# Substitutions in a minibinder against 6-O-methylguanine-DNA methyltransferase

The surface this binder covers centres on one face of a helix near the target's N-terminus, where a tyrosine lies among small, nonpolar and charged side chains. Short loops border that helix, and an acidic stretch near the C-terminus runs alongside. The target is a 6-O-methylguanine-DNA methyltransferase from saccharomyceta, and the binder is a helical protein of 78 residues. Every structure and binding effect described here is a computed prediction, not a measurement.

Target sequence: MPKIPTDEQLTFHYAVYSKILQIPKGHVTSYGQISRLIHCPRNARQVGMSLKHMDYYVEFLRDTNGDQIFDLSLIPWWRVINSQGTISKRDTDQAVLRQVQRLTDEDVEVEKFDWTSRSRPPSSWTPYHVDFQRYGWFPEVEDEDEEENDHTQIKVEDTGELD

Starting binder: SKKKKKKLKKEIKKLEKEFKKNKNMSPRKFVVKDTQKMLEKFMPKKTARRFAKMLYAVSDGNPEKAFKRLAEVLLTLM

Predicted starting complex, target first:
């Protein structure tokens, strides 16, 4: 059972889901780009954890009427992939294929590399790749004119989620 | 508690009125500063400033949306 999130963790998750909803249909971005867009540039891993446990965290994010702020079925989690353009390994091969299917449903071309016939990257990657030049969404980070240069990592990691 | 939620809603409405009265200020700097002040009640100052920038960034540069998102977050935190 995951631990109850702290105030900082809930605020972080709110921003993650809010930004991911802005990814246009038929496009992909990286975990790192999401973290930069929410001004948490060192928290790409925590963006991944927000998505992994999305159905748990949205239960805590409610409006003044007590209704969930985010519709779980509408958050386009499948549009977020690693910075190399590769769909990341997941707990099961089926979870990877579900992400592939969601992207294909949006007319995003997902290439599958044949690892038996060529050199390939480390075992932490899947063979599924998306061309960022065609499908990437990497808008500028607009809050750059603030002069304080704070790159410290926000402690939003829920260690109970890694068991 | 219901008391904290009611007090919070009043404070957010006060901030919105102050913003509407203030025609000469940069909307971004004003909203981020006020958002930070409210978030400091729940987190350290540096973290509150980062989240205030974050909430404005996800509000499409719209101050009224930013105050709405602030209200949603703060009510969730209570």
């Amino acid at each position: 059972m995951p631990k109850i999130p702290t105030d900082e963790q809930l605020t972080f998750h709110y921003a993650v889901y809010s930004k991911i909803l802005q990814i246009p249909k038929g496009h992909v971005t990286s975990y790192g780009q999401i973290s930069r867009l929410i001004h948490c540039p060192r928290n790409a891993r925590q963006v991944g954890m927000s998505l992994k446990h999305m159905d748990y965290y949205v239960e805590f994010l409610r409006d003044t009427n007590g209704d969930q702020i985010f519709d779980l079925s509408l958050i386009p989690w499948w549009r977020v992939i690693n910075s190399q353009g590769t769909i990341s390994k997941r707990d099961t091969d089926q979870a990877v294929l579900r992400q592939v299917q969601r992207l294909t449903d949006e007319d995003v071309e997902v290439e599958k590399f044949d690892w038996t016939s060529r050199s390939r990257p480390p075992s932490s990657w899947t063979p599924y790749h998306v061309d960022f030049q065609r499908y990437g969404w990497f808008p500028e980070v607009e809050d750059e004119d603030e002069e304080e240069n704070d790159h410290t990592q926000i402690k939003v990691e829920d260690t109970g989620e890694l068991d | 508690s219901k008391k904290k939620k009611k007090k919070l809603k009043k404070e957010i409405k006060k901030l919105e009125k102050e913003f509407k009265k203030n025609k000469n200020m940069s909307p971004r700097k004003f909203v981020v500063k006020d958002t930070q002040k409210m978030l400091e009640k729940f987190m350290p100052k540096k973290t509150a400033r980062r989240f205030a920038k974050m909430l404005y960034a996800v509000s499409d540069g719209n101050p009224e949306k930013a105050f709405k998102r602030l209200a949603e977050v703060l009510l969730t935190l209570m």

The binder's third and fourth helices make most of the starting interface. Each trial alters the running best, which at first is the starting design.

## Trial 1: F42L + A57E + E72D

This combination ranks worse, and the variant has no reliable docked position. In the starting binder, Phe42 rests on the target's Asp7, Ala57 grazes its Lys19, Leu37 and His39, and Glu72 hydrogen bonds to its Tyr14. A shorter aspartate might miss that tyrosine, or a glutamate might crowd the alanine's space, but the effects cannot be separated.

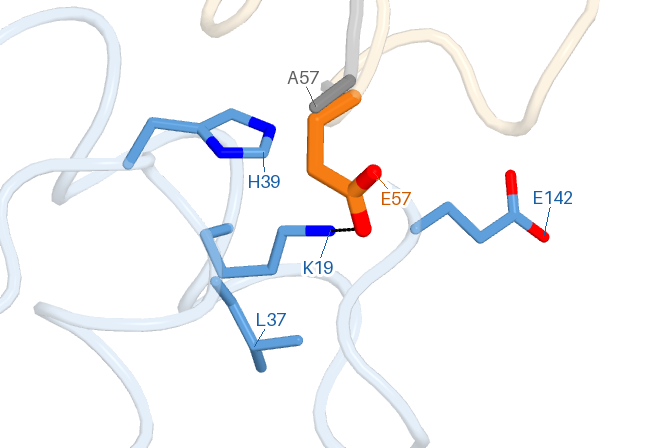
A57E near the target's Lys19, Leu37 and His39, with the old side chain gray, the new one orange and target residues blue. These views use one predicted model apiece and draw its polar contacts as dashes; some don't hold up in repeat predictions, and the text doesn't count them.

## Trial 2: R69H

The ranking is essentially unchanged, so the starting design stays. In the binder's fourth helix, Arg69 hydrogen bonds to the target's Tyr14 and Ser18. Histidine gives up the serine but still bonds to the tyrosine and lies against it. Other contacts shift in both directions, and the bond to Ser18 appears dispensable.

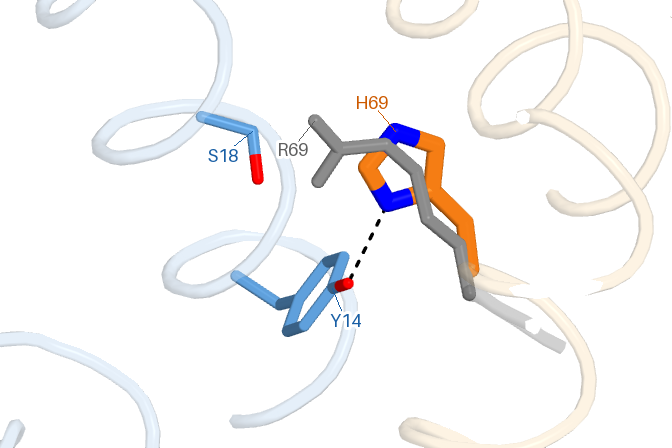
R69H beside the target's Tyr14 and Ser18.

## Trial 3: V58R

Arginine here is predicted to bind more weakly. The binder's Val58, at the end of its third helix, sits against the target's Ser18 and Lys19 while its backbone bonds to Gln22. The variant cannot be placed with confidence. A long, positive side chain plausibly fits poorly in a snug site beside a lysine.

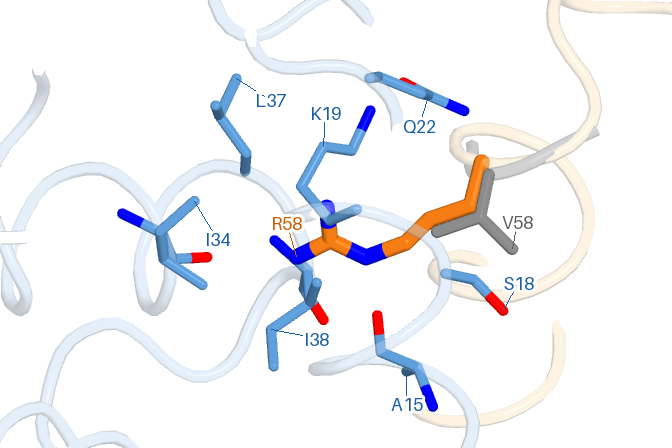
V58R laid onto the earlier design's pose, among the target's Ser18, Lys19 and Gln22.

## Trial 4: R50Y

This substitution is expected to hurt. From the third helix, the binder's Arg50 forms a salt bridge with the target's Asp150, hydrogen bonds to Thr152, and touches His39, Cys40 and Ile154. With tyrosine, no dependable complex emerges. The rigid ring may be hard to accommodate where a flexible chain threads between target segments.

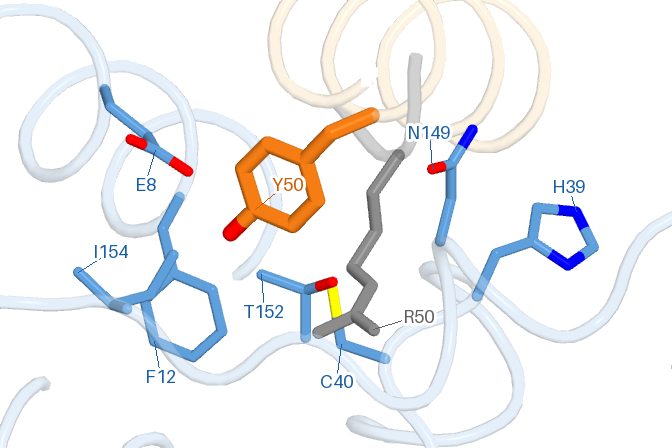
R50Y with the target's His39, Cys40, Thr152 and Ile154.

## Trial 5: F51Y

The tyrosine variant ranks worse. The binder's Phe51, also in the third helix, nestles among the target's Glu8, Thr11, Phe12 and Ile154. Adding only a hydroxyl leaves the binding arrangement uncertain, which suggests that the site lacks either room or a partner for a polar group at the ring's tip.

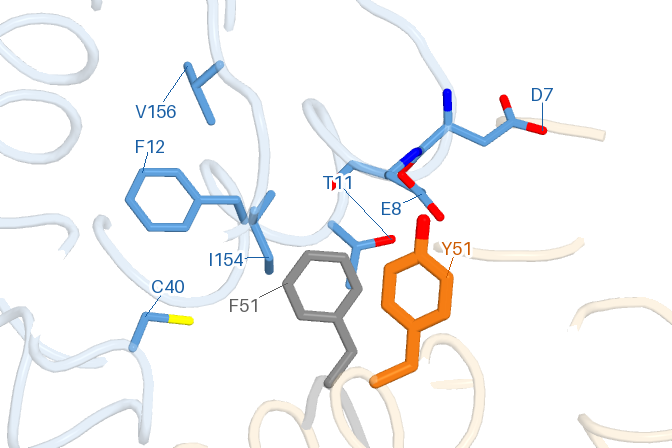
F51Y among the target's Glu8, Thr11, Phe12 and Ile154.

## Trial 6: T47I + E72R + L75I

Together these are predicted to weaken binding, and no trustworthy pose results. Beforehand, the binder's Thr47 touches the target's Glu8, its Leu75 touches Thr64, and its Glu72 engages Tyr14 and Ile69. Reversing the charge at position 72 is the most drastic change, since arginine cannot accept the tyrosine's hydrogen bond, but it is not tested alone.

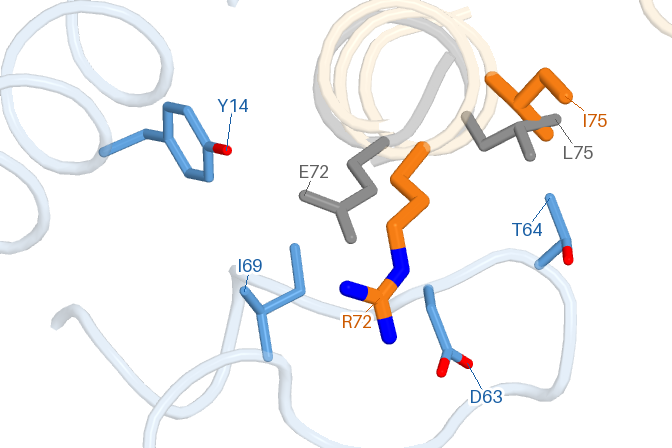
E72R and L75I near the target's Tyr14, Asp63, Thr64 and Ile69.

## Trial 7: R28L

Leucine ranks worse than the original residue. Arg28, in the binder's second helix, hydrogen bonds to the backbone of the target's Glu142. Leucine cannot make that bond and removes a positive charge beside the acidic stretch. Either loss could explain why the variant finds no well-defined position.

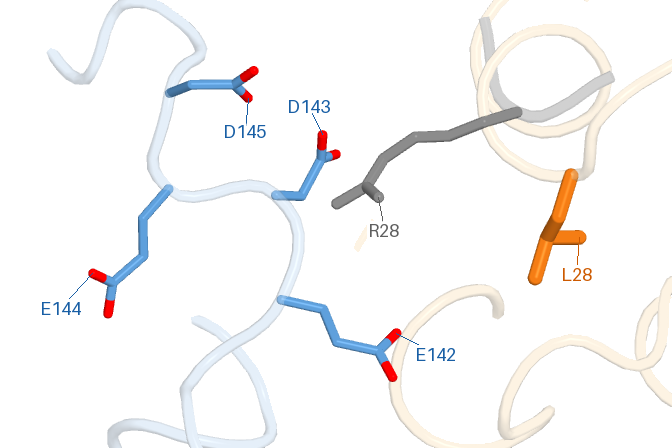
R28L next to the target's Glu142, Asp143, Glu144 and Asp145.

## Trial 8: T76G

Weaker binding is predicted, with the docking left unresolved. Near the end of the binder's fourth helix, Thr76 leans on the target's Leu61 and hydrogen bonds to the backbone of Arg62. Glycine offers no side chain to fill this space and tends to loosen helices, both likely costs.

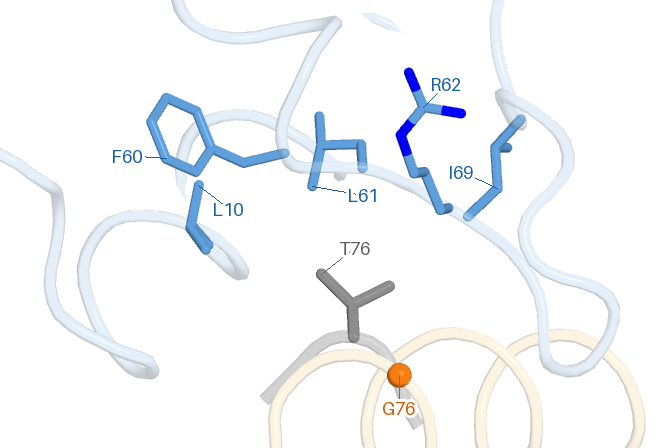
T76G facing the target's Leu10, Leu61, Arg62 and Ile69.

## Trial 9: R49N + K53T + R69Y

The set is expected to hurt. In the running best, the binder's Arg49 pairs with the target's Glu146, Lys53 lies against His39, and Arg69 bonds to Tyr14 and Ser18. The variant yields no credible pose. Losing positive charge near the acidic stretch is one possible cause, and the new ring at position 69 is another.

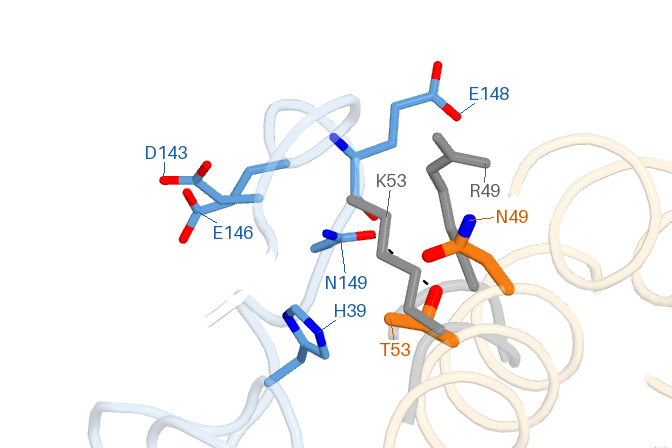
K53T and R49N near the target's His39, Glu146 and Glu148.

## Trial 10: K9E + V58R + L77F

This variant also ranks worse and has no settled placement. The binder's Lys9 originally touches the target's Thr64, Val58 meets Ser18 and Lys19, and Leu77 covers Asp7 and Leu10. Because V58R is unfavorable on its own, it could account for the result, leaving little to conclude about the other substitutions.

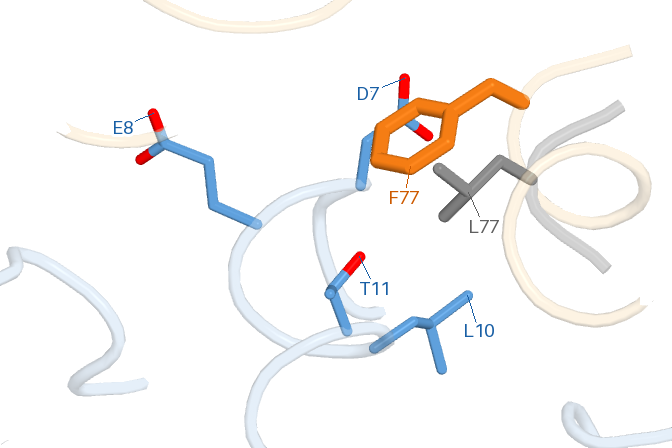
L77F laid onto the earlier design's pose, by the target's Asp7, Leu10 and Thr11.

## Trial 11: R50N

Predicted binding is about the same, and the substitution is not kept. Asparagine retains only the contact with the target's Ile154, giving up the arginine's bonds to Asp150 and Thr152. Elsewhere, the backbone of the binder's Ala57 gains a hydrogen bond to the target's Lys19. The earlier trouble with tyrosine therefore probably reflects its bulk or shape more than a lost charge.

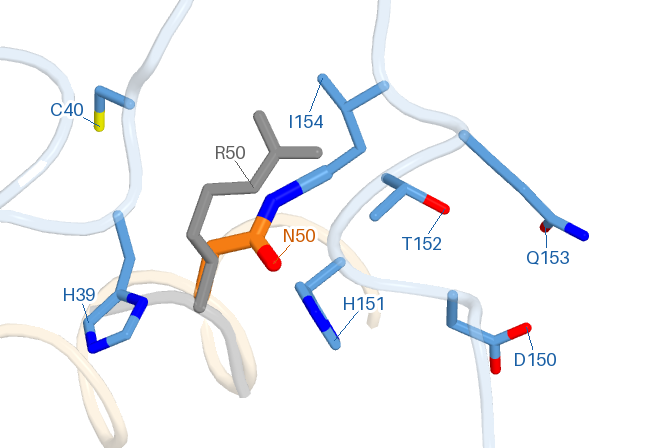
R50N with the target's Asp150, Thr152 and Ile154.

## Trial 12: V58I

Isoleucine is predicted to bind more tightly, and this design becomes the running best. The binder's Ile58 keeps valine's contacts with the target's Ser18, Lys19 and Gln22, and now also reaches Tyr14. The site seems to welcome a little more nonpolar bulk, though not the length and charge of arginine.

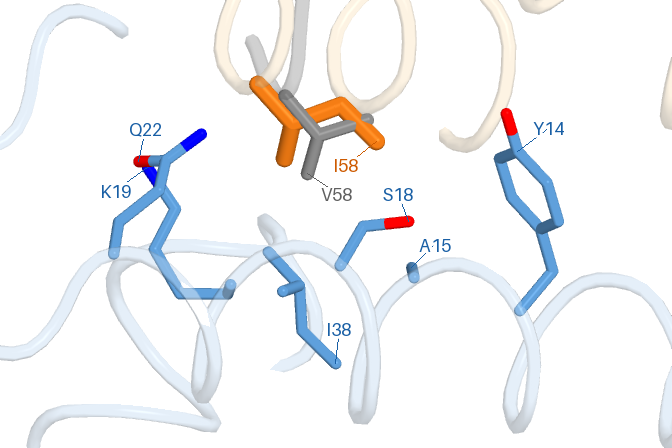
V58I against the target's Tyr14, Ser18, Lys19 and Gln22.

## Trial 13: E72I

This variant ranks far worse than the running best. The binder's Glu72 hydrogen bonds to the target's Tyr14 and lies against both that ring and Ile69. Isoleucine cannot accept a hydrogen bond, and the model no longer arrives at a convincing complex. The earlier combinations containing aspartate or arginine here are consistent with a need for both glutamate's reach and its carboxylate.

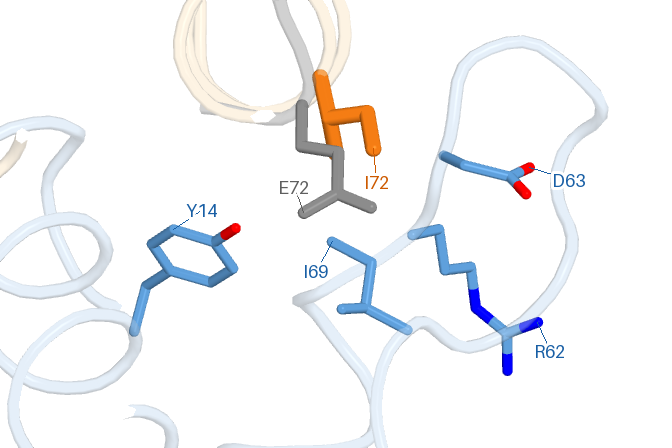
E72I beside the target's Tyr14 and Ile69.

## Trial 14: L75V

Valine is expected to help, and it joins Ile58 in the running best. In the binder's fourth helix, Leu75 touches the target's Thr64, whereas Val75 touches Asp63 as well. The binder's Lys5 also comes to rest on that threonine. A shorter side chain may let the helix sit closer to this target loop.

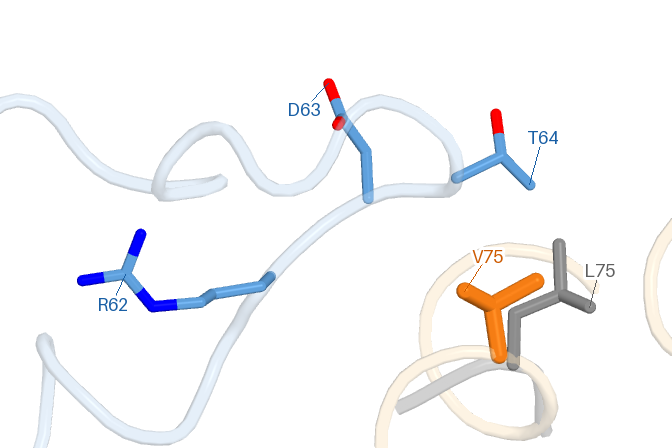
L75V at the target's Arg62, Asp63 and Thr64.

## Trial 15: T47N + R69F + T76K

Much weaker binding is predicted, with no dependable pose. In the running best, the binder's Thr47 hydrogen bonds to the target's Glu8, Arg69 to Tyr14 and Ser18, and Thr76 to the backbone of Arg62. Phenylalanine cannot form the arginine's bonds, and lysine brings a charge toward the target's Leu61. Any of the substitutions could be responsible.

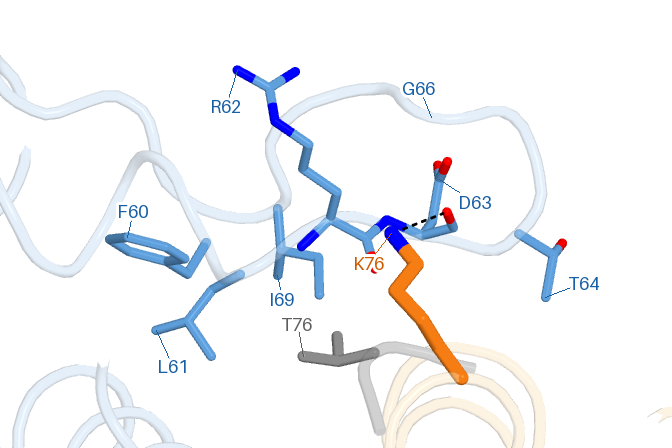
T76K near the target's Leu61, Arg62 and Ile69.

## Trial 16: T76I

The isoleucine variant ranks better and is carried forward. The binder loses threonine's hydrogen bond to the target's Arg62, but Ile76 keeps the contact with Leu61 and extends to Leu10, Tyr14 and Ile69. The binder's Arg49 also picks up the target's Glu148. Filling this nonpolar patch seems to matter more than the hydrogen bond, which fits the poorer result with glycine.

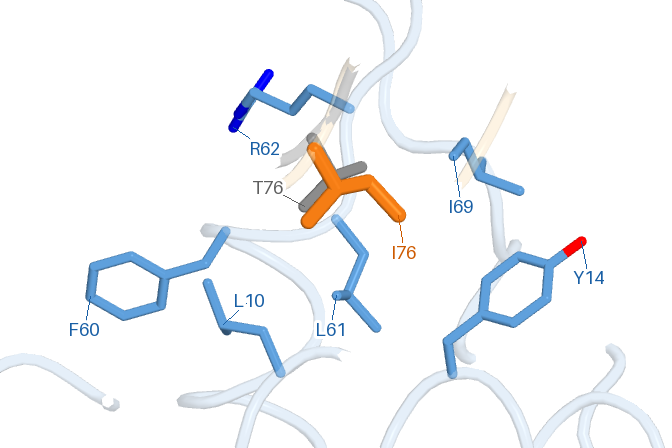
T76I among the target's Leu10, Tyr14, Leu61 and Ile69.

## Trial 17: K9E

No real change in binding is predicted, so the running best stands. By now Lys9, in the binder's first helix, has no persistent contact with the target, and glutamate only brushes the target's Thr64. A salt bridge appears between the binder's Arg28 and the target's Glu147, while other peripheral contacts fade. Charge at position 9 seems to matter little.

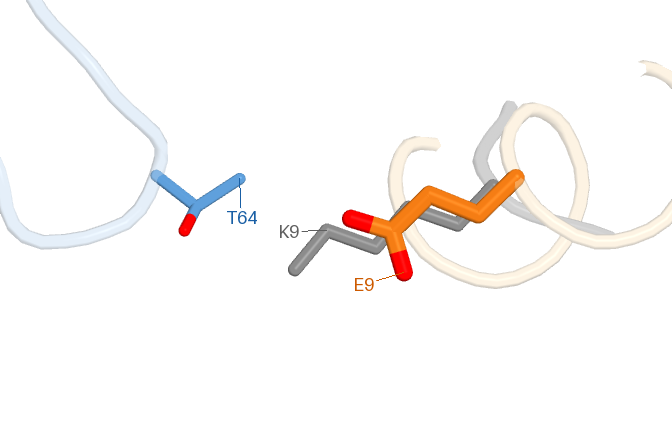
K9E near the target's Thr64.

## Trial 18: K14E + D60P + R69H

This combination is predicted to bind more tightly and is kept. Position 14, in the binder's first helix, makes no lasting target contact as either lysine or glutamate. In the loop after the third helix, Asp60 only skims the target's Gln22, while Pro60 rests on its Glu142. The binder's His69 again holds the target's Tyr14 and releases Ser18, and the binder's Met54 gains the target's Phe12 and Cys40.

Proline may stiffen the loop while removing a negative charge near the acidic stretch. R69H alone was neutral in the starting design, but that does not establish which substitution helps here.

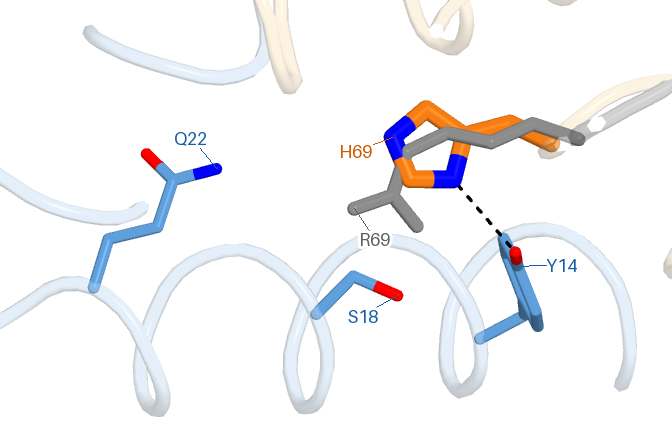
R69H with the target's Tyr14, Ser18 and Gln22.

## The final design

The best design overall carries K14E + V58I + D60P + R69H + L75V + T76I. It ranks far better than the start, and its interface is predicted with confidence.

Final binder: SKKKKKKLKKEIKELEKEFKKNKNMSPRKFVVKDTQKMLEKFMPKKTARRFAKMLYAISPGNPEKAFKHLAEVLVILM

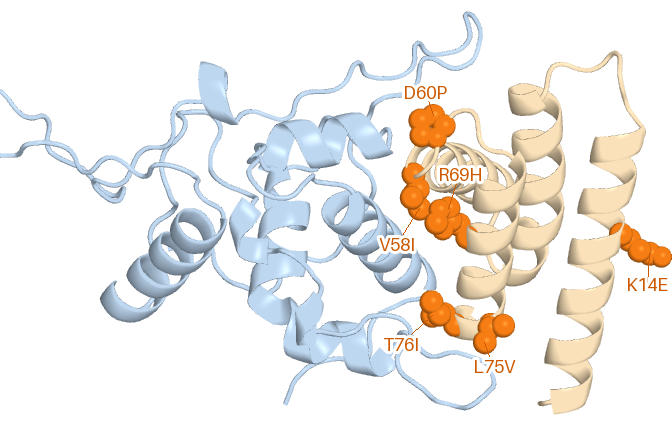
The whole final complex, with the target pale blue, the binder pale orange and the side chains that differ from the start as orange spheres.

## What this target wants from a binder

The predictions favor a binder that surrounds the target's Tyr14. The binder's Leu55, Ile58, Val73 and Ile76 supply nonpolar contact, while Glu72 and His69 supply hydrogen bonds. Glutamate is the preferred residue at position 72, and either histidine or arginine serves at 69.

Nearby, the models favor closely fitted nonpolar side chains on the binder: isoleucine at 58 along the target helix, isoleucine at 76 in the patch around the target's Leu10 and Leu61, and the smaller valine at 75 against the loop. The binder's Phe51 and Met54 cover the region around the target's Thr11, although Met54 was never varied.

Positive side chains appear to suit the acidic stretch. In the final model, the binder's Lys46 and Arg50 pair with the target's Asp150, and its Arg49 and Lys53 with Glu148. Not every such bridge is needed, since position 50 tolerates asparagine. The binder's Arg28 is worth keeping, even though it has no steady contact in the final model.

The predictions argue against tyrosine at binder positions 50 and 51, arginine at 58, leucine at 28, glycine at 76 and, most strongly, isoleucine at 72.